The target was a DUF4333 domain-containing protein from Microbacteriaceae, and the sequence used may represent a single domain of it. The site lay across a helix, several strands and their adjoining loops, where nonpolar side chains were interspersed with acidic and basic ones.

Target sequence: MVGRTGRLLAAGVTAVASAAALAGCTVSASAERTVSPPRFEASVADALEQEVGQRPEVDCGTDDVELVEGNTVHCDIGAEGDTTVYDSTVEVRDVDGSRYSVRVEVAEQPKTP

The binder was an antibody Fv, with these starting sequences: VH: EVQLVESGGGLIQPGGSLRLSCSASEFTFGSAFLTWVRQAPGKGLEWVSIIRMFGNINYADSVKGRFSISRDDSRNTLYLQMNSLRAEDTAVYYCARLSMVLVDNRMTFKYYIWGQGTMVTVSS VL: QSALTQPPSASGSPGQSVTISCTGTRSDVGNFRYVSWYQQHPGKAPKLIISETSKRPSGVPARFSGSKSGNRASLTVSGLQTEDEADYYCSSWDRSGRRIVFGTGTKVTVL

Backbone model:
């Protein structure tokens, strides 16, 4: 039984395209699996809510997140009704196909307005 | 380096009250978790209370209803109000600042920054 | 609230290895949860020596290492030195109880 971990199935579709040698040939290139910012943000928010006791607001920017071991994304962490925002460092871990977990380290000081 | 300094310990009779303070020397408390941990003479470490990120508070069963944890951000100080003291509350009381890390959706603490402790003796 | 179980004592001669166990349950040590370890010399505050089960904070000698299998975490001190004589505590966050849990403590003696 898998417990409540940060492992989420990646929604992204990986595509392989290669350039063909002749006109009209398709090139297959390996594409890294990715996850959309809203889904990645939900992973971070779910993880924090379980341990903090309320659901934070999480903003990880607009770029898709590559599901590569050790990939690091900075996300803003805040609380509803509070103007104080903290940076966080979110590291992608334990990548297994479309499944992954995260390591979240929240900055000890709020971001400067 | 951040240092934590506890004060307010002393000798008190059973049923009495004390307020412990814990001051930080260099930084605001920020998003850090703030906790009190005690150690009776010759015994192990026992968790007492915690203020978590966003202000959620938890107490050990042994002190619930008698102790109250709080912080004053303007003074950068953590407090432990201890009421209805008992002999078994005799201990060195440490404050600690904890940097939370979630790994695989499970909380752990990357750093514990401990104060030196303040002794509370509850005796007739 | 139950403490994590540690042997009350362990000993070794200088240069030997000592391993300290920390046994809990699925809610605090098992099920992929993380454990920290603290060293405490007499009269001093505890000092963090292992976080996240196996990570050494900056300034902690490489002879300290941590691991976990099932509901048991282990701290190993290799190349034992006289200054390693201290009390050692494991700790974890018990999510169901929303509390920090400490081990019972192990006194390490260097012979």
């Amino acid at each position: 039984m898998v417990g409540r971990t940060g492992r989420l199935l990646a929604a992204g579709v990986t595509a392989v395209a290669s350039a063909a040698a002749l006109a009209g040939c398709t090139v297959s290139a390996s594409a890294e699996r990715t996850v959309s910012p809203p889904r990645f943000e939900a992973s971070v928010a779910d993880a924090l809510e379980q341990e903090v006791g309320q659901r934070p607001e999480v903003d990880c920017g607009t770029d898709d997140v590559e599901l590569v071991e050790g990939n690091t994304v900075h996300c803003d962490i805040g609380a509803e009704g509070d103007t104080t925002v903290y940076d966080s460092t979110v590291e992608v871990r334990d990548v297994d196909g479309s499944r992954y977990s995260v390591r979240v380290e929240v900055a000890e000081q709020p971001k400067t307005p | 380096e951040v240092q934590l300094v506890e004060s307010g310990g002393g000798l008190i009779q059973p049923g009495g009250s004390l307020r412990l303070s814990c001051s930080a020397s260099e930084f605001t408390f920020g998003s850090a978790f703030l906790t009190w941990v005690r150690q009776a003479p010759g015994k192990g470490l026992e968790w007492v209370s915690i203020i978590r990120m966003f202000g959620n508070i938890n107490y050990a069963d042994s002190v619930k209803g008698r102790f109250s944890i709080s912080r004053d951000d303007s003074r950068n100080t953590l407090y432990l109000q201890m009421n209805s003291l008992r002999a078994e509350d005799t201990a060195v009381y440490y404050c600690a600042r904890l940097s939370m890390v979630l790994v695989d959706n499970r909380m752990t603490f990357k750093y514990y920054i401990w104060g030196q402790g303040t002794m509370v003796t509850v005796s007739s | 609230q139950s403490a994590l179980t540690q042997p009350p004592s362990a000993s070794g001669s200088p240069g030997q290895s000592v391993t300290i166990s920390c046994t809990g349950t699925r809610s605090d040590v098992g099920n992929f949860r993380y454990v920290s370890w603290y060293q405490q010399h007499p009269g001093k505050a505890p000092k963090l020596i292992i976080s996240e089960t196996s990570k050494r904070p900056s300034g902690v000698p490489a002879r300290f290492s941590g691991s976990k299998s099932g509901n048991r975490a282990s701290l190993t001190v290799s190349g034992l030195q006289t200054e390693d004589e201290a009390d050692y505590y494991c700790s974890s966050w018990d999510r169901s109880g929303r509390r920090i849990v400490f081990g019972t403590g192990t006194k390490v003696t260097v012979l």

All structures and outcomes were computed, and each verdict came from a prediction of the interface rather than from an assay. Residues were numbered sequentially along each chain, not by an antibody scheme. Binder residues carry the label VH or VL here, and unlabelled residues belong to the target. Each candidate was made from and compared with the reference, the best design up to that point, which at first was the starting Fv.

The first candidate carried VH F54Y in CDR-H2, where the phenylalanine lay against target V52, Q54, P56, G78 and A79. Predicted affinity for the target worsened. The tyrosine stayed with V52, Q54 and A79 but lost P56 and G78, while VH R97 gained a hydrogen bond to the E108 backbone. The added hydroxyl may have kept the ring from settling onto this largely nonpolar patch. The change was dropped.

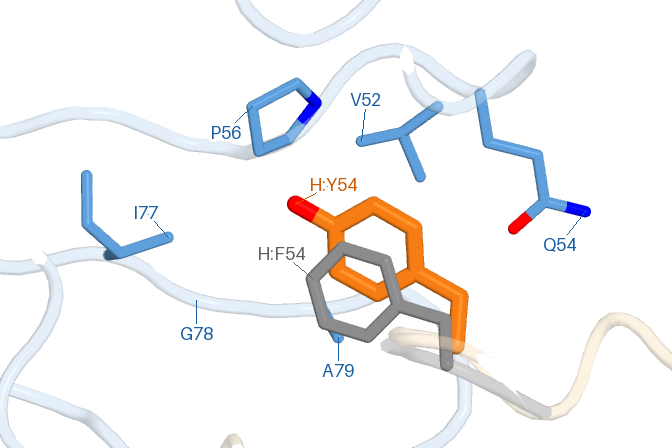
VH F54Y beside target V52, Q54, P56, G78 and A79, with the old side chain in gray, the new one in orange and target residues in blue. Throughout, dashed lines are the polar contacts of just the one model drawn; the discussion ignores those that don't recur across predictions.

VH L102D replaced a CDR-H3 leucine that rested on target A47, L48, E51 and V104 and paired its backbone with that of V104. By the prediction, the binder probably held the target about as tightly as before. The aspartate only grazed V102 and R103, and CDR-H2 lost contacts with V52, Q54 and P56. Meanwhile, the VH G30 backbone bonded to Y86, VH S31 leaned on E108 and VH F33 met E51. These gains may have offset the losses, so the leucine was not necessarily idle. The reference stood.

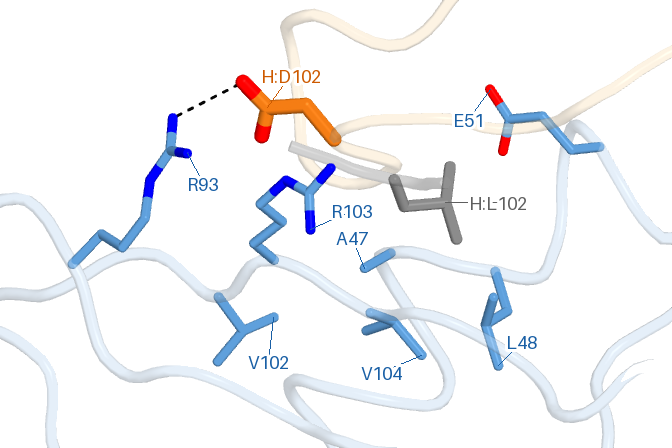
VH L102D among target A47, L48, E51, V102, R103 and V104.

In CDR-H1, VH T28Y altered a threonine that hydrogen-bonded to target Q109 through both backbone and side chain. The calculation suggested little or no effect on affinity. The tyrosine made only glancing contact with E108 and Q109, and VH S99 lost its hydrogen bond to E108. Such bonds may have been worth little here, as often happens when water can replace them. The threonine was kept.

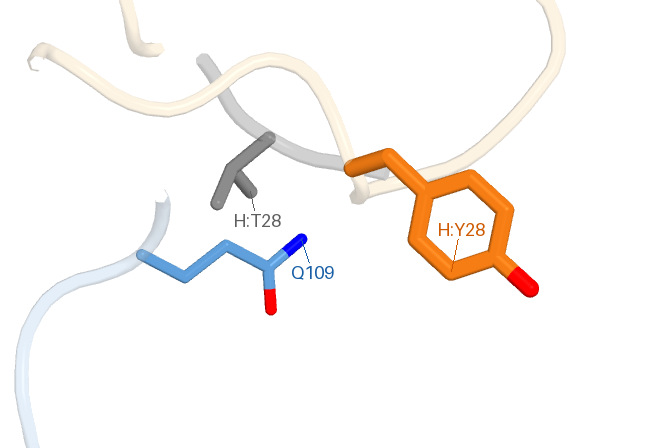
VH T28Y near target Q109, with the old binder laid onto the new pose.

The next candidate combined VH F54K/D104Y/K110R. VH F54 covered the patch around target P56. VH D104 formed a salt bridge with R93 and hydrogen bonds with S101 and the V102 backbone, close to the like-charged D94, while VH K110 paired with E105 near the like-charged R103. Predicted affinity fell sharply. The Fv could not be placed reliably on the target, so no new contacts could be read. Putting a charge on a nonpolar patch and removing a salt bridge were both plausible causes, but the shares of the three changes could not be separated, and none was kept.

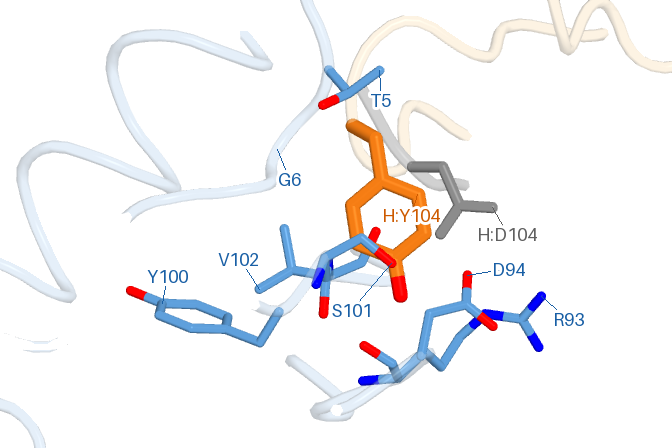
VH D104Y near target R93, D94, S101 and V102, with the candidate laid onto the earlier design's pose.

VH F54H/R106N/Y111F changed the same phenylalanine along with two marginal CDR-H3 residues: VH R106, which brushed target E51, and VH Y111, which brushed E108. The set probably left binding much weaker, according to the prediction. No dependable arrangement of the complex emerged. A smaller, more polar ring at VH position 54 may have contributed, although histidine was never tried alone. The reference was unchanged.

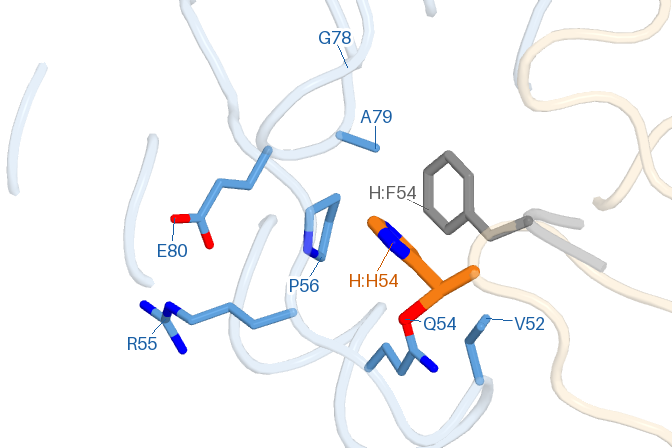
VH F54H with target V52, Q54, P56, G78 and A79.

VH F54R, made on its own, put arginine in place of the ring that spanned target V52, Q54, P56, G78 and A79. The calculation pointed to a large loss of affinity. The position of the bound Fv was again uncertain, but this time a single change was responsible. Together with the tyrosine result, it suggested that the patch preferred a flat, nonpolar partner and could not repay the cost of stripping water from a charged group. Phenylalanine stayed.

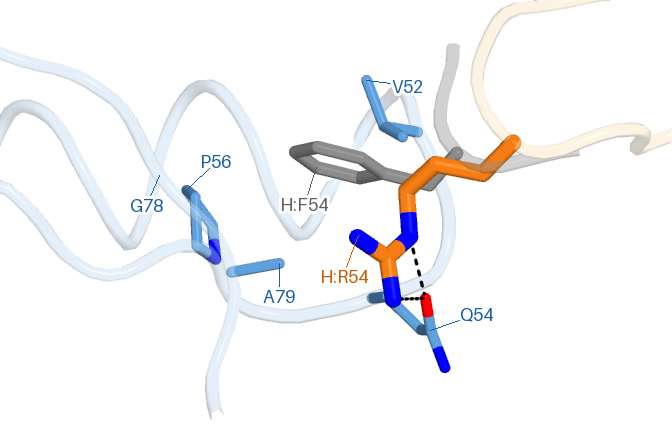
VH F54R with target V52, Q54, P56, G78 and A79.

VH K110H exchanged the CDR-H3 lysine that lay along target E105 and formed a salt bridge with it, near R103. Computed affinity declined, and the candidate was set aside. The complex was too uncertain for its contacts to be described. Histidine, being shorter and mostly uncharged at neutral pH, was presumably a poor partner for the glutamate.

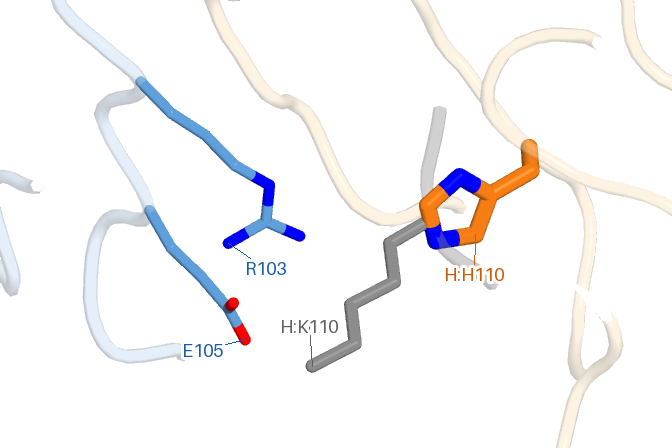
VH K110H beside target R103 and E105, with the candidate laid onto the earlier design's pose.

VH K110A cut the same lysine, the partner of E105 and neighbor of R103, back to a methyl group. In the prediction, the binder probably held the target less tightly. Alanine made no lasting contact, and VH T28 lost a hydrogen bond to Q109. Both replacements implied that the attraction to E105 outweighed any repulsion from R103. The lysine remained.

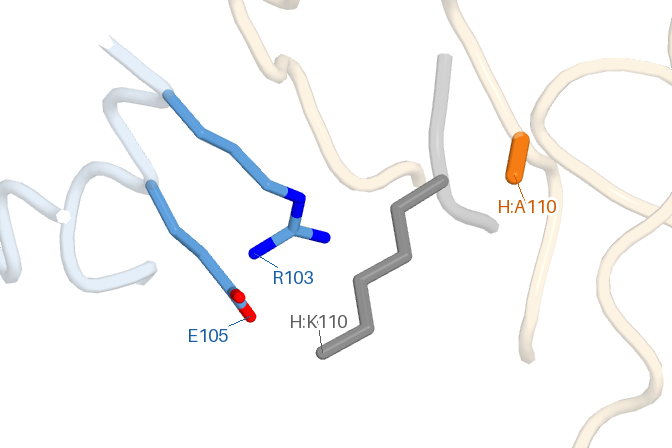
VH K110A beside target R103 and E105.

VH S31T added a methyl group to a CDR-H1 serine that touched target Y86 and hydrogen-bonded to the backbones of A107 and E108. The calculation indicated a large gain in affinity. Threonine preserved those interactions and also reached V106. In CDR-H3, VH N105 gained contact with S101 and hydrogen bonds to the V102 backbone, while VH V103 left R103. The methyl group likely added nonpolar contact without sacrificing the hydroxyl, though the CDR-H3 adjustments may also have helped. This candidate became the reference.

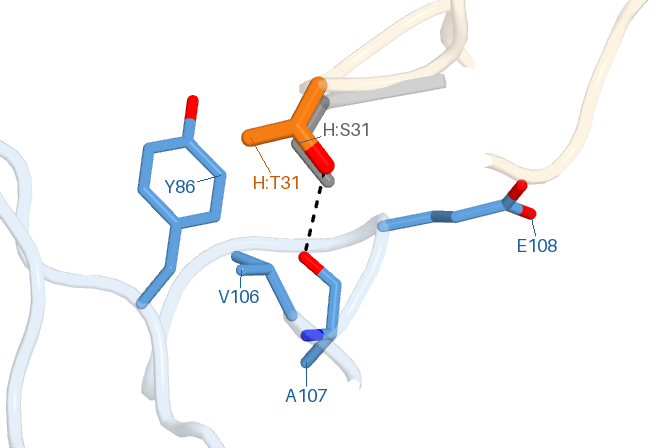
VH S31T among target Y86, V106, A107 and E108.

VH S99A removed the hydroxyl from a CDR-H3 serine that, in the new reference, only skimmed target E108. Predicted affinity worsened, so the serine was retained. Alanine skimmed E108 in the same way, while VH V103 regained R103 and VH N105 slipped off S101. The local contacts did not explain the loss, which may have reflected a shift in the loop.

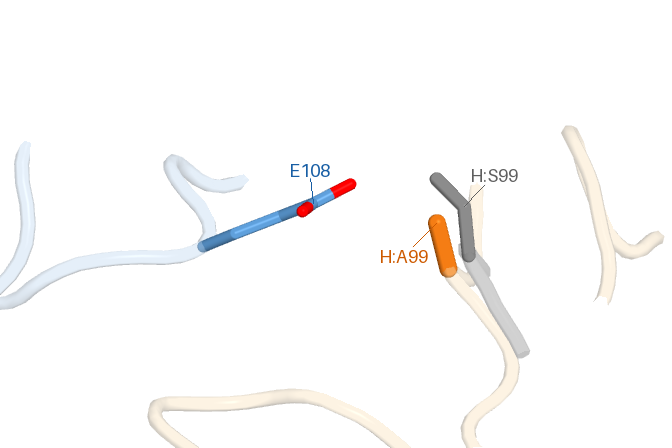
VH S99A near target E108.

VH A32T enlarged a CDR-H1 alanine that scarcely reached target E108. The modelled binder probably bound less tightly, and the change was discarded. Threonine did press against E108, and VL R33 gained a salt bridge with E51, but VH R52 lost its contact with V52. The branched side chain may have crowded the glutamate or nudged neighboring loops, at a cost the new contacts did not cover.

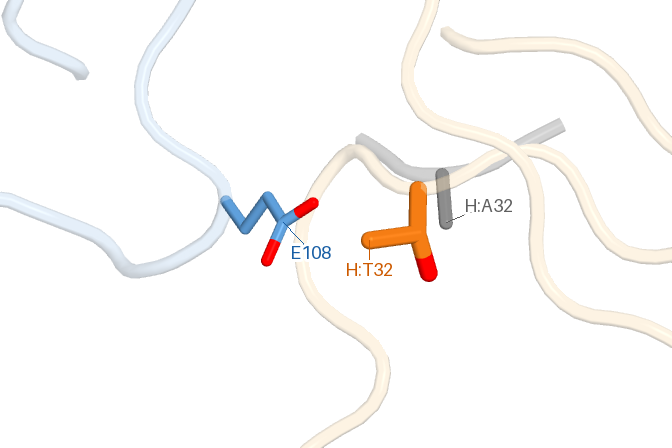
VH A32T near target E108.

In CDR-H2, VH R52M replaced an arginine that hydrogen-bonded to the target E51 backbone and lay against V52. The prediction signalled a gain in affinity. Methionine kept only the contact with V52, but the backbones of VH F54 and VH N56 now bonded to Q54, and VH F54 reached I77. Target E51 lost its contact with VH L102 and its salt bridge with VL R95. An uncharged, flexible side chain plausibly suited the valine better and let the loop settle closer. The change joined VH S31T in the reference.

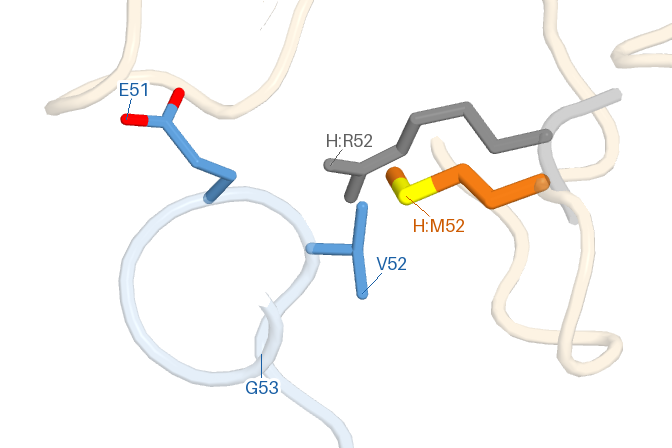
VH R52M beside target E51, V52 and G53.

VH M107L altered a CDR-H3 methionine resting on target E51 and V52. Predicted affinity was maintained. Leucine gave up V52 but stayed on E51 and added a hydrogen bond to it from its own backbone. VH F54 traded side-chain contact with V52 and Q54 for G78 and Y86, and VH N56 lost its backbone bond to Q54. The exchanges appeared to balance, and the reference stood.

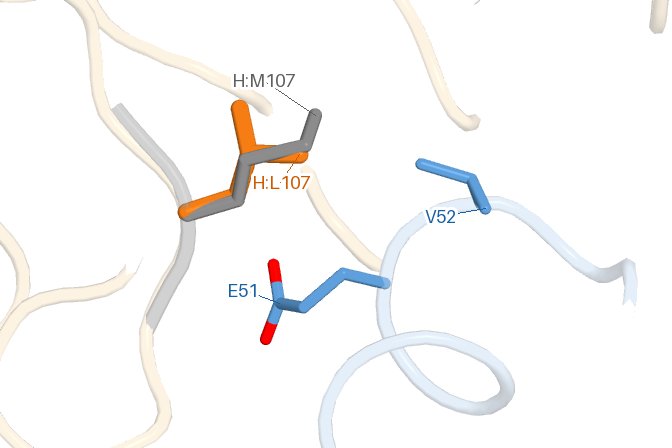
VH M107L beside target E51 and V52.

VL N31Y changed a CDR-L1 asparagine that lightly touched target G3. Binding probably remained about as tight, as computed. Tyrosine found no consistent partner, which suggested that this position lay outside the working interface. Elsewhere, VH F54 traded V52 for G78, the VH M107 backbone bonded to E51, VH D104 lost its salt bridge with R93 and VH N105 lost a bond to the G6 backbone. The change was not adopted.

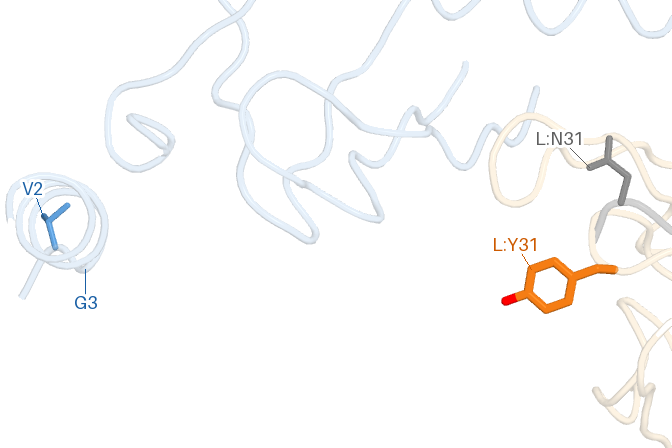
VL N31Y near target V2 and G3.

VH S99K/M107L/Y112A brought three CDR-H3 changes together. In the reference, VH S99 hydrogen-bonded to target E108, VH M107 lay on E51 and V52, and VH Y112 had no regular contact with the target. The calculation pointed to higher affinity, and all three were carried forward. The lysine lay along E108 and bonded to the V106 backbone, the leucine engaged E51 as it had when tried alone, and the alanine stayed clear of the target. VH R106 gained a salt bridge with E51 and VH Y111 a hydrogen bond to E108. The VH F54 ring shifted from V52 and Q54 toward G78, and VH N105 lost its bond to G6. Since VH M107L alone had been neutral, the gain probably involved one or both of the other changes, but neither was isolated.

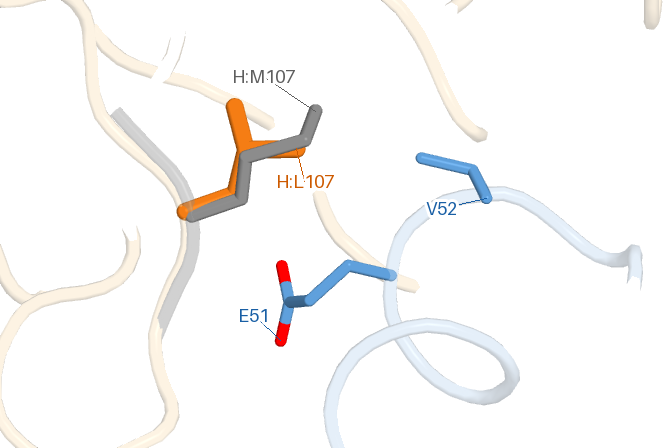
VH M107L, as part of VH S99K/M107L/Y112A, beside target E51 and V52.

The best design overall thus carried VH S31T/R52M/S99K/M107L/Y112A with an unchanged VL. It was predicted to bind far better than the starting Fv, and its interface was modelled with confidence.

Final sequences: VH: EVQLVESGGGLIQPGGSLRLSCSASEFTFGTAFLTWVRQAPGKGLEWVSIIMMFGNINYADSVKGRFSISRDDSRNTLYLQMNSLRAEDTAVYYCARLKMVLVDNRLTFKYAIWGQGTMVTVSS VL: QSALTQPPSASGSPGQSVTISCTGTRSDVGNFRYVSWYQQHPGKAPKLIISETSKRPSGVPARFSGSKSGNRASLTVSGLQTEDEADYYCSSWDRSGRRIVFGTGTKVTVL

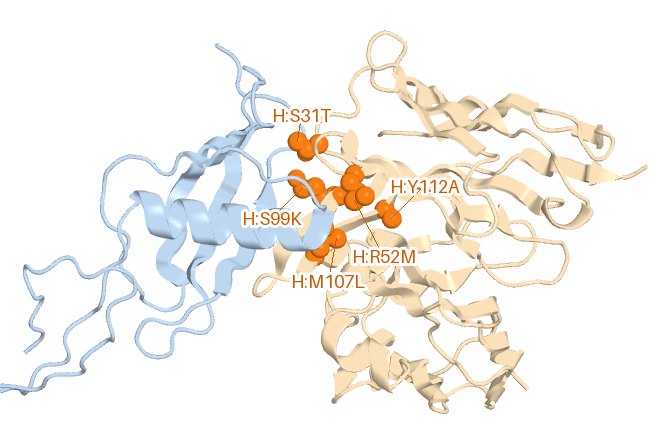
The whole final complex, with the target in pale blue, the binder in pale orange and the side chains of VH S31T/R52M/S99K/M107L/Y112A as orange spheres.

Against this target, the predictions favored nonpolar side chains in CDR-H2: phenylalanine at VH 54 for the patch formed by P56, I77, G78 and A79, and methionine over arginine at VH 52 beside V52. At VH 31 they strongly favored threonine, which could touch Y86 while bonding to the A107 and E108 backbones, and at VH 110 a lysine able to reach E105. Lysine at VH 99, leucine at VH 107 and alanine at VH 112 were supported only as a set. The final interface also included backbone pairing between CDR-H3 and target V102 and V104, along with salt bridges from VH D104 to R93, VH R97 to E108, VL E52 to R103, and VH R106 and VL R95 to E51, although the separate worth of these was not established.

The predictions disfavored added polarity or charge at VH 54, histidine or alanine at VH 110, threonine at VH 32 and alanine at VH 99. Tyrosine at VH 28 or VL 31 and aspartate at VH 102 brought no advantage. The single changes they rewarded were those that added nonpolar character beside a nonpolar part of the target.